# Reading an antibody interface on a Streptomyces sensor domain

The binder, an antibody Fv, covers a surface of strands and loops that mixes acidic, basic and hydrophobic side chains. This surface belongs to the Adenylyl/Guanylyl and SMODS C-terminal sensor domain-containing protein from unclassified Streptomyces, and the sequence shown may be one domain of it.

Target: MRINAQVLPKSGFRHGPLRRLRRVSVLQSLRFTITTDVPEPYDLYWKIRNRGPEAAALDQLRGEIIFDEDRSRIRKESTSWKGQHYVEVYIVKNGRVLATDHHDVVIS

Starting design: VH: QVQLVQSGAEVKKPGSSVKVSCKASGGTLSNYAVSWVRQAPGQGLEWMGGISPRYGTTNYAQKFQGRVTITADESTSTAYMELSSLRSEDTAVYYCARSFQYSGGSPGYWDFSFRIWGQGTTVTVSS VL: QSALTQPASVSASPGQSITISCTGTSSEIGDYNYVSWYQQHPGKAPKLLIFDDDQRSSGVSHRFSGSKSGNTASLTISGLQAEDEADYYCASSVDGKTLVFGTGTKVTVL

Modelled complex:
């Protein structure tokens, strides 16, 4: 299982796979998708963790689990706070976690 | 399956107000933005405004600024749209729709991909 | 302008391909604007087909594709089928905080 992170186009900024770009600026958009061999149906959960002093100072340290209610298998986010953040994903079937992945999100 | 369930049809007189509800069934509003879109008979879709319930942030289309008020109650997973000073031109079907709320996002910078729509609420304004 | 410009109607025979244009100003359809497309059958709520200019929504046929070039977004329906007869709307953010829909296009399958 793998998280794919895409930095969406913005005039004057690079875009494409975050793994290639390594970093993303503030005020850009990210699209997260997954690649998995786990067959449907399954439940998908996202965890988005904001870290670093800017997020802490603004009381934006987040780590809550977000259910993919729409079953879209997509999560979109904006980049708001500089720091070393991350996204995690969990595939759950019959009450068991079958697959997980982690993707760093460096906002500078 | 998540559904957005709207309140029933309304018949109103000019000059009055209408308040339409939109309840998330089988899901929540906590991680979503909720927008209101209307469609007059035989006409196209028109975005009125929306709310980010987690942050309390609202945005309104300039055309409706001053007449529309959008609110939400996270505890009941319900959003509301109130349109005041009604005119015959406000006769339309009113939809709620939701899109992603950015969990770490800048206020007012929204996802506008509406993946789930309510069934629509017909509001008729006549004398 | 308060609405993105679409052709009022497009018609074609089953099996043909059609393209629906959606044109705005540079502030309505440009690098900061992500275009979505909706299908609406009579009496029904709209259904999301395309988001982020060219991404198909879950469960949408590969016959639907989206693109954006300059200030024009396009929806292409290949292999036209009877059930594709509907109204189609584009939508885009005009300032990162508000949304505008296109004027709508009625697709007729001949």
């Amino acid at each position: 299982m793998r998280i794919n992170a895409q930095v969406l186009p913005k005039s004057g900024f690079r875009h494409g796979p975050l793994r290639r770009l390594r970093r993303v600026s503030v005020l850009q958009s990210l699209r997260f998708t997954i690649t998995t061999d786990v067959p449907e149906p399954y439940d998908l959960y996202w965890k988005i963790r904001n870290r670093g002093p800017e997020a802490a100072a603004l009381d934006q340290l987040r780590g809550e689990i977000i259910f993919d209610e729409d079953r879209s298998r997509i999560r979109k986010e904006s980049t708001s706070w500089k720091g070393q953040h991350y996204v995690e994903v969990y595939i759950v079937k019959n009450g068991r976690v079958l697959a997980t992945d982690h993707h760093d999100v460096v906002i500078s | 399956q998540v559904q957005l369930v709207q309140s029933g049809a309304e018949v109103k007189k000019p000059g009055s107000s209408v308040k339409v509800s939109c309840k998330a069934s089988g899901g929540t509003l906590s991680n979503y933005a909720v927008s209101w879109v209307r469609q007059a008979p035989g006409q196209g879709l028109e975005w009125m405004g929306g709310i980010s319930p987690r942050y309390g942030t609202t945005n309104y289309a300039q055309k409706f600024q001053g007449r529309v008020t959008i609110t939400a109650d996270e505890s009941t997973s319900t959003a509301y749209m109130e349109l005041s000073s009604l005119r015959s031109e406000d006769t339309a079907v009113y939809y709620c729709a939701r899109s992603f709320q950015y969990s770490g996002g800048s206020p007012g910078y929204w996802d506008f991909s509406f993946r789930i729509w309510g069934q629509g609420t017909t509001v008729t304004v006549s004398s | 302008q308060s609405a993105l410009t679409q052709p009022a109607s497009v018609s074609a025979s089953p099996g043909q391909s059609i393209t629906i244009s959606c044109t705005g100003t540079s502030s309505e359809i440009g690098d900061y604007n992500y275009v979505s497309w909706y299908q609406q059958h009579p009496g029904k709520a709209p259904k999301l087909l395309i988001f982020d200019d060219d991404q198909r929504s879950s469960g949408v046929s590969h016959r639907f594709s989206g693109s954006k070039s300059g200030n024009t977004a396009s929806l292409t329906i290949s292999g036209l089928q009877a059930e594709d007869e509907a109204d189609y709307y584009c939508a885009s953010s005009v300032d990162g905080k508000t949304l505008v829909f296109g004027t709508g296009t009625k697709v007729t399958v001949l």

All structures and binding effects here are computed, so however plausible, they remain unmeasured predictions.

Binder residues are marked HC (heavy chain) or LC (light chain), and unmarked residues belong to the target. Numbering runs sequentially along each chain. Each variant is built on and compared with the reference, the best design so far, which is initially the starting design.

## Variant 1

What happens with HC Gly27Lys and HC Asn31Tyr in CDR-H1, plus HC Ser103Met in CDR-H3?

Result: The variant is more likely to bind, by the model, and becomes the reference with all three mutations. HC Lys27 makes a backbone hydrogen bond to Glu69, which glycine only grazed, while HC Thr28 loses its bonds there. HC Tyr31 rests on Ile66, as asparagine did. HC Met103 gives up serine's bonds to Glu77 but lies against Arg62 and Ile66. Added nonpolar contact may help, though no mutation can be credited alone.

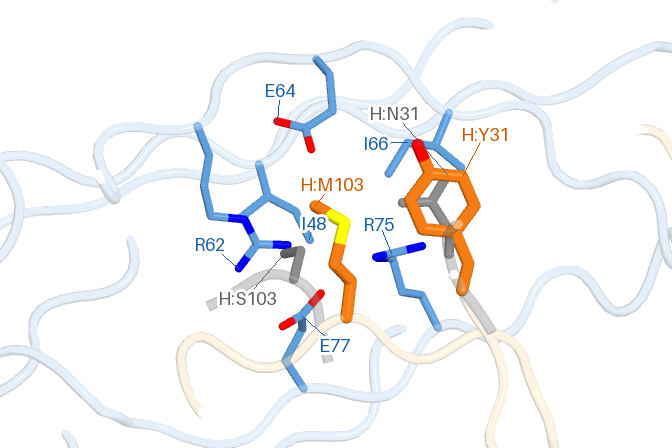
HC Ser103Met and HC Asn31Tyr near Arg62, Glu64, Ile66 and Glu77, with old side chains gray, new ones orange and target residues blue. Throughout, dashed lines are the polar contacts of just the one model drawn; the description keeps to bonds found in a majority of the models.

## Variant 2

How does the design respond to HC Lys27Glu, HC Met103His and, in CDR-L2, LC Gln55Trp?

Result: These mutations are predicted to impair binding severely. The model cannot place the variant reliably, so only the old contacts offer clues. HC Glu27 may put a negative charge beside Glu69, and HC His103 replaces a flexible nonpolar chain with a polar ring. LC Trp55 adds bulk where glutamine met Arg31.

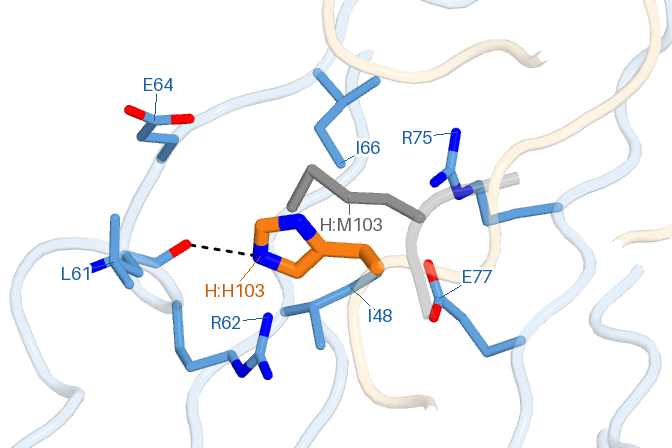
HC Met103His with Ile48, Arg62, Ile66 and Glu77.

## Variant 3

What follows from HC Tyr31Asn together with HC Ser99Ile in CDR-H3?

Result: The variant is far inferior by the score, with no dependable binding arrangement. HC Tyr31 lay against Ile66, but asparagine also did so in the starting design. Suspicion therefore falls partly on HC Ile99, whose branched side chain may fit poorly where serine only skimmed Asp70.

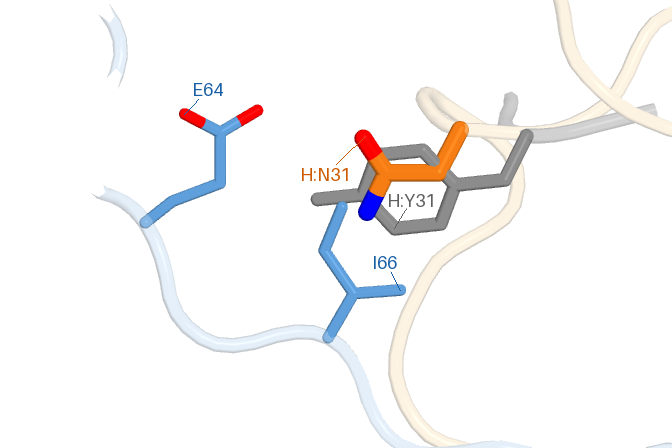
HC Tyr31Asn beside Glu64 and Ile66.

## Variant 4

What do HC Arg98Lys, HC Tyr102Gly and HC Gly104Asn, all in CDR-H3, do?

Result: By the model, this variant is less likely to bind. HC Lys98 preserves the salt bridges to Glu69 and Asp70, and HC Asn104 gains hydrogen bonds to Asn50 and Trp81. However, HC Gly102 lacks the ring that rested on Lys76, and HC Tyr32 loses Asp70. The missing ring and a more flexible loop may outweigh the new bonds.

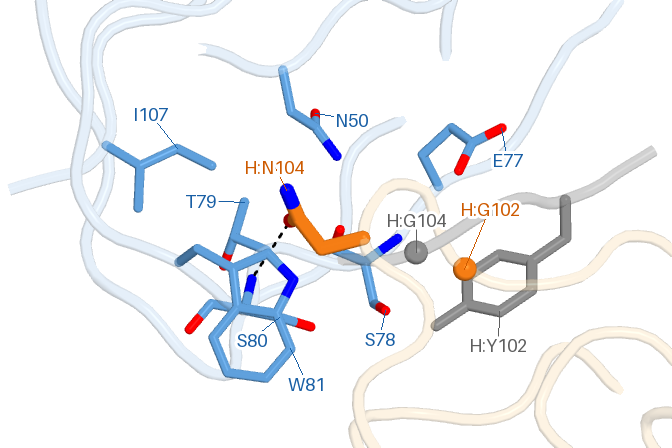
HC Gly104Asn and HC Tyr102Gly near Asn50, Glu77, Ser80 and Trp81, with the old binder laid onto the new pose.

## Variant 5

How do HC Met103Lys and HC Ile116Arg in CDR-H3 fare with LC Asp52Trp in CDR-L2?

Result: A large impairment of binding is predicted, and the complex is too uncertain to interpret. LC Trp52 cannot reproduce aspartate's salt bridges to Arg31 and Lys76, and HC Lys103 may bring positive charge against Arg62. HC Arg116 might suit Asp70, which isoleucine contacted, but any benefit is hidden.

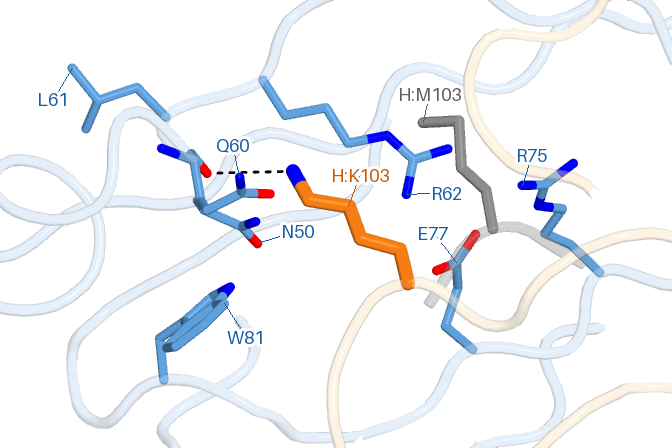
HC Met103Lys with Arg62, Arg75, Glu77 and Trp81.

## Variant 6

What is the effect of HC Tyr31Gln with LC Asp52Asn?

Result: The pair makes the design much less likely to bind, by the model, which finds no convincing placement. LC Asn52 has nearly aspartate's shape without its charge, suggesting that the attraction to Arg31 and Lys76 matters. The loss of the HC Tyr31 ring beside Ile66 may also contribute.

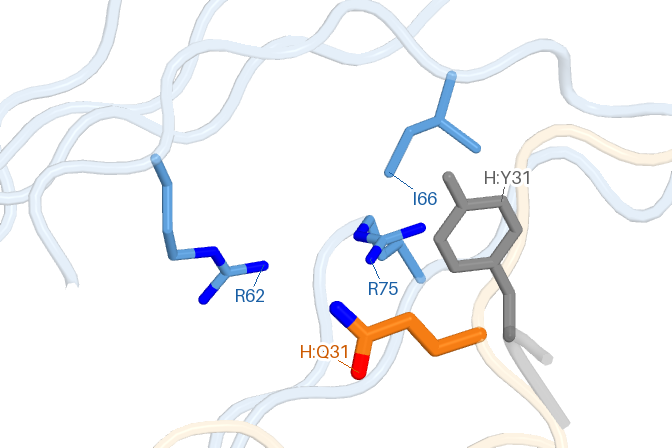
HC Tyr31Gln near Arg62, Ile66 and Arg75, with the variant laid onto the earlier design's pose.

## Variant 7

What comes of HC Gly104Ala in CDR-H3 and LC Tyr32Glu in CDR-L1?

Result: The variant is superior by the score, and both mutations enter the reference. HC Ala104 makes a backbone hydrogen bond to Glu77, which glycine hardly reached. LC Glu32 keeps tyrosine's contact with Lys10 and adds a hydrogen bond to the Ser11 backbone. Alanine may steady the loop, and glutamate plausibly suits the nearby lysine, but their effects are not separated.

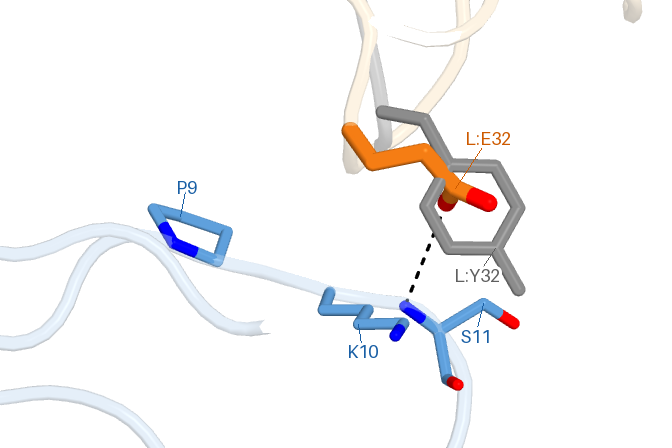
LC Tyr32Glu beside Pro9, Lys10 and Ser11.

## Variant 8

What happens with HC Tyr32Leu in CDR-H1, plus HC Tyr102Gln and HC Tyr109Val in CDR-H3?

Result: Together they are predicted to impair binding. HC Leu32 loses tyrosine's hydrogen bonds to Glu69 and Asp70. HC Gln102 gives up a backbone bond to Arg75 and close contact with Lys76. HC Val109 gains a backbone bond to Ser78, apparently too little to compensate. As in variant 4, removing the HC Tyr102 ring accompanies a decline.

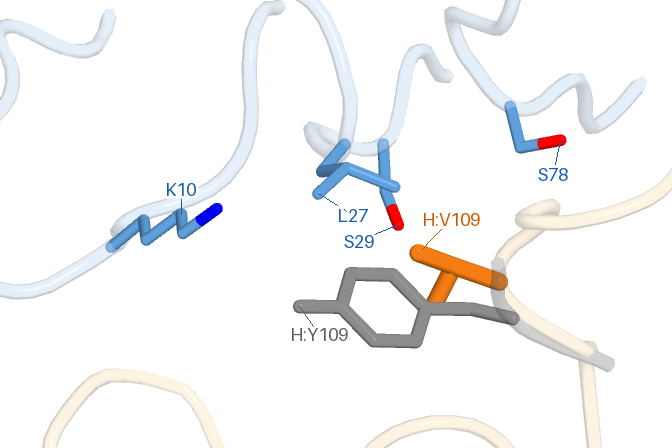
HC Tyr109Val with Lys10, Leu27, Ser29 and Ser78.

## Variant 9

How does HC Tyr55Lys in CDR-H2 combine with LC Tyr34Leu in CDR-L1?

Result: This combination is inferior by the score. HC Tyr55 only brushed Gln60, and lysine finds no lasting partner here. LC Tyr34 lay against Leu8, Pro9 and Ser29 and hydrogen-bonded to the Pro9 backbone, whereas leucine merely grazes Leu8. That loss seems the likelier cause, although CDR-H3 also sheds backbone bonds to Arg62 and Glu77.

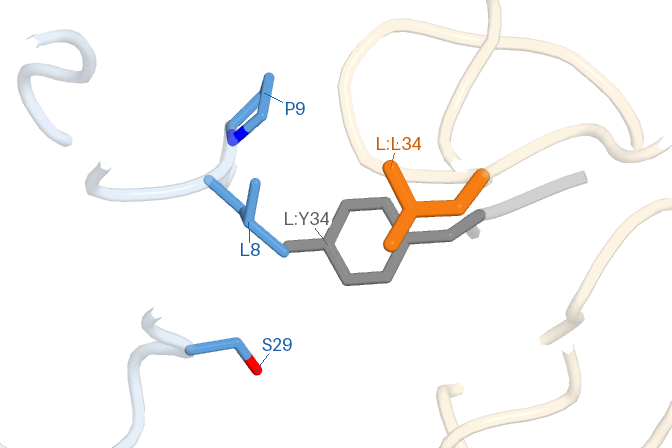
LC Tyr34Leu beside Leu8, Pro9 and Ser29.

## Variant 10

What follows from HC Tyr32Val with HC Arg98Trp?

Result: The model rates the variant far less likely to bind and gives it no trustworthy position. Both original residues engaged Glu69 and Asp70, tyrosine through hydrogen bonds and arginine through salt bridges. The largely nonpolar replacements probably leave this acidic loop without suitable partners.

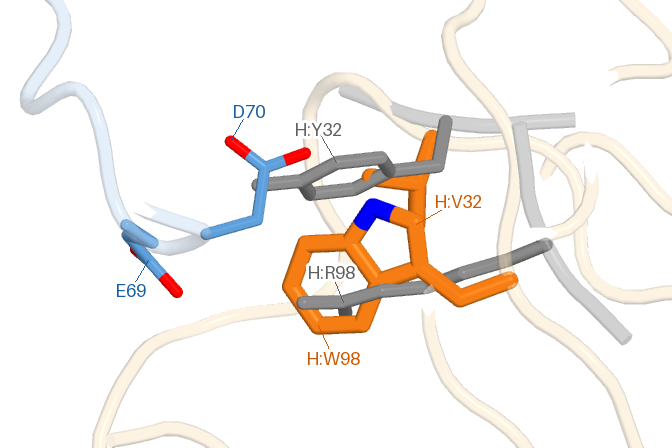
HC Tyr32Val and HC Arg98Trp with Glu69 and Asp70.

## Variant 11

What do HC Tyr32Asp and HC Arg98Leu do at those same positions?

Result: They are predicted to impair binding greatly, and the docking is unresolved. HC Leu98 removes the positive charge that paired with Glu69 and Asp70, while HC Asp32 adds a negative one. Lost attraction and new repulsion are both plausible.

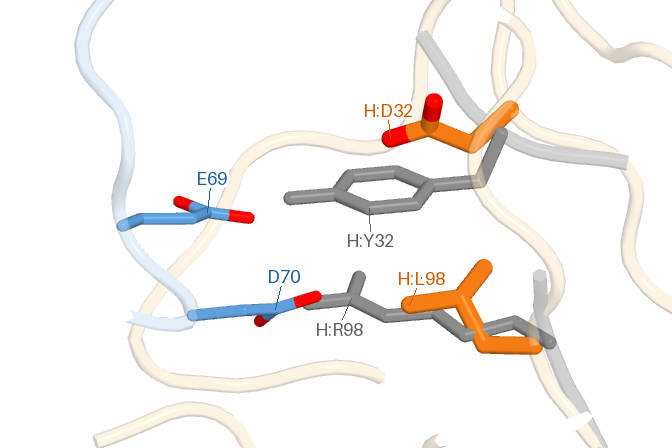
HC Tyr32Asp and HC Arg98Leu near Glu69 and Asp70, with the variant laid onto the earlier design's pose.

## Variant 12

How does the design take HC Ser106Gln in CDR-H3 with LC Asp52Trp?

Result: By the score it is greatly inferior, and no reliable complex emerges. HC Ser106 sat against Ser80 with a backbone hydrogen bond, a fit that the longer glutamine may disturb. LC Trp52 again removes the charge facing Arg31 and Lys76. Variants 5, 6 and 12 share that loss, though none isolates it.

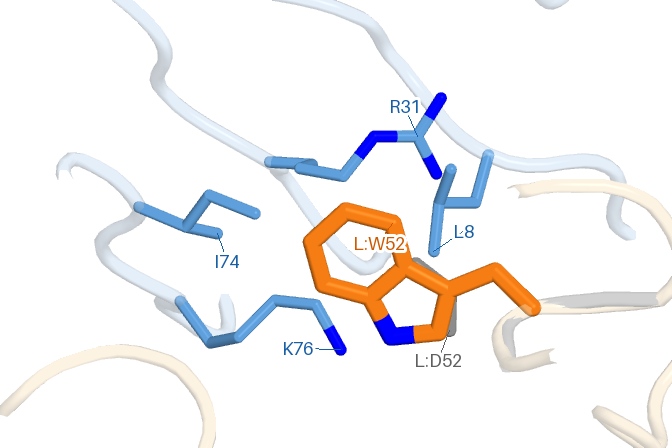
LC Asp52Trp near Leu8, Arg31, Ile74 and Lys76, with the variant laid onto the earlier design's pose.

## Variant 13

What is the effect of HC Arg98Asp and HC Arg115Ser in CDR-H3?

Result: Binding becomes far less likely, by the model, which cannot settle on an arrangement. HC Asp98 reverses the charge facing Glu69 and Asp70. HC Ser115 is probably too short to replace arginine's bond to the Asp70 backbone and its contact with Ser72. Both changes remove positive charge near the acidic loop.

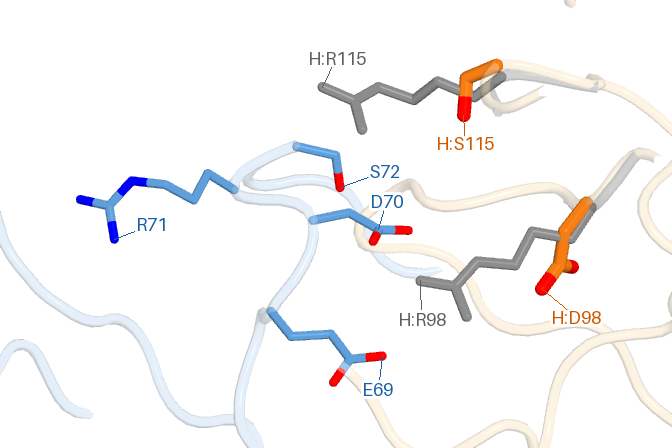
HC Arg115Ser and HC Arg98Asp near Glu69, Asp70, Arg71 and Ser72, with the variant laid onto the earlier design's pose.

## Variant 14

What comes of HC Tyr32His with HC Tyr55Lys?

Result: The pair is predicted to improve binding, and both mutations join the reference. HC Lys55 now hydrogen-bonds to Ser78. HC His32 only skims Asp70, giving up tyrosine's bonds to the acidic loop, and HC Arg98 loses its bridge to Glu69. Meanwhile HC Thr28 regains a backbone bond to Glu69, and HC Met103 trades Arg62 for Phe32 of the target.

The gain may reflect a resettled interface. HC Lys55 made no such bond in variant 9, so its role seems to depend on context, and the HC Tyr32 bonds appear dispensable.

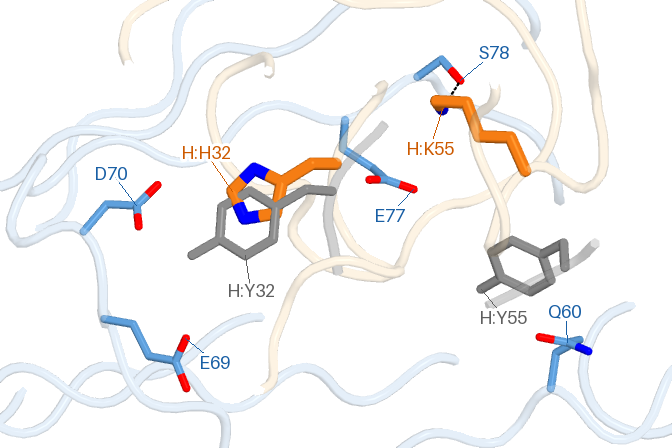
HC Tyr32His and HC Tyr55Lys with Gln60, Glu69, Asp70 and Ser78.

## Variant 15

How do HC Tyr109Trp and LC Tyr34His fare?

Result: The variant is inferior to the reference by the score. HC Trp109 touches Lys10 but loses tyrosine's hydrogen bond to it and the contact with Leu27. LC His34 keeps Leu8 but loses Pro9, including the backbone bond. An aromatic ring alone seems insufficient, perhaps because tyrosine's reach and hydroxyl matter here.

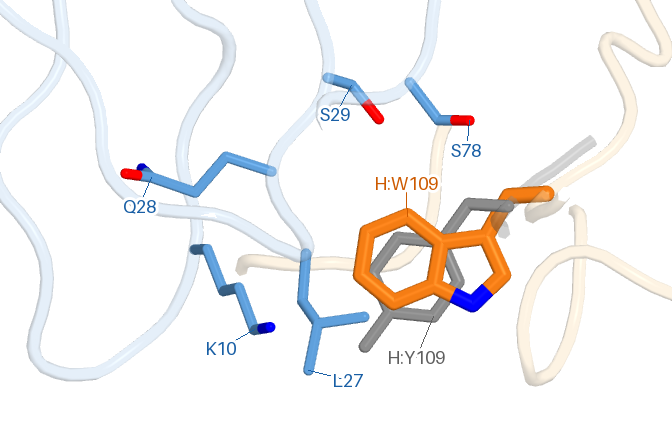
HC Tyr109Trp with Lys10, Leu27, Ser29 and Ser78.

## Variant 16

What happens with HC Thr28Trp in CDR-H1 and HC Arg115Asn?

Result: The prediction is a large impairment of binding. HC Trp28 still lies against Glu69 but lacks threonine's hydrogen bonds to it. HC Asn115 loses the bond to the Asp70 backbone and hardly reaches Ser72. CDR-H3 also loses contact with Lys76 and backbone bonds to Glu77, suggesting that the disturbance spreads from the acidic loop to the neighboring strand.

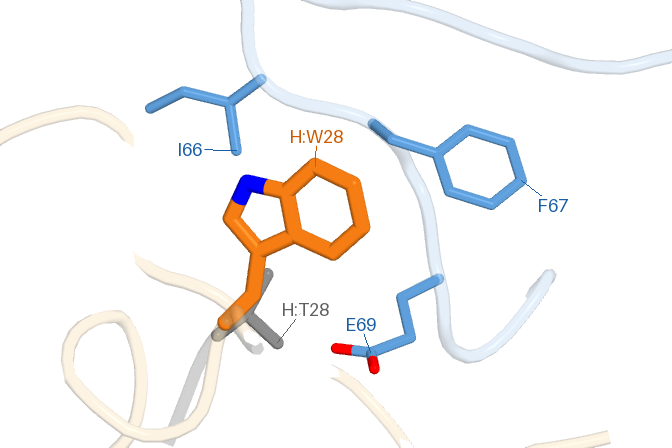
HC Thr28Trp beside Ile66, Phe67 and Glu69.

## The final design

Variant 14 is the best overall. It is far superior to the start by the score, and its interface is modelled with confidence. It carries HC Gly27Lys, HC Asn31Tyr, HC Tyr32His, HC Tyr55Lys, HC Ser103Met, HC Gly104Ala and LC Tyr32Glu.

Final design: VH: QVQLVQSGAEVKKPGSSVKVSCKASGKTLSYHAVSWVRQAPGQGLEWMGGISPRKGTTNYAQKFQGRVTITADESTSTAYMELSSLRSEDTAVYYCARSFQYMAGSPGYWDFSFRIWGQGTTVTVSS VL: QSALTQPASVSASPGQSITISCTGTSSEIGDENYVSWYQQHPGKAPKLLIFDDDQRSSGVSHRFSGSKSGNTASLTISGLQAEDEADYYCASSVDGKTLVFGTGTKVTVL

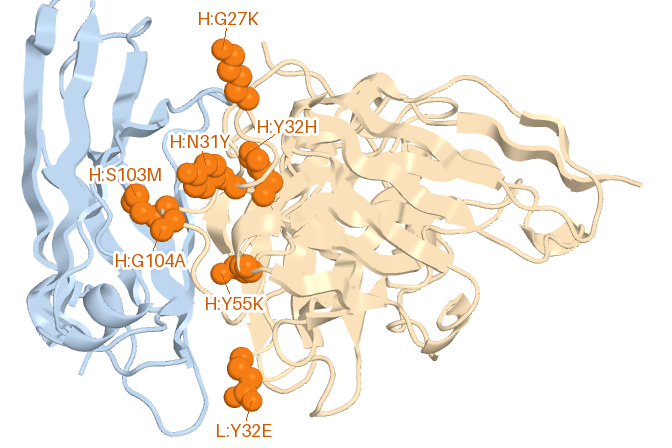
The whole final complex, with the target pale blue, the binder pale orange and side chains that differ from the start as orange spheres.

## What this target wants from a binder

Because mutations come in groups, these preferences are inferences. The predictions favor a CDR-H3 that runs along the target from Lys76 to Ser80, making backbone hydrogen bonds. HC Tyr102 supplies a ring against Lys76, and HC Met103 reaches a hydrophobic patch formed by the target's Phe32, Trp46, Ile48 and Val87. Small residues follow at HC positions 104 to 106.

At the acidic loop, Glu69 and Asp70, the predictions favor positive charge and hydrogen-bond donors, supplied by HC Arg98, HC Arg115, HC Lys27 and HC Thr28. At Arg31 and Lys76 they favor the negative charge of LC Asp52. The loop from Leu8 to Ser11 suits LC Tyr34, HC Tyr109 and LC Glu32, which combine close contact with hydrogen bonding.

The predictions disfavor acidic or nonpolar replacements for HC Arg98, neutral residues at LC position 52, lysine or histidine at HC position 103, and loss of the tyrosines at HC position 102 and LC position 34.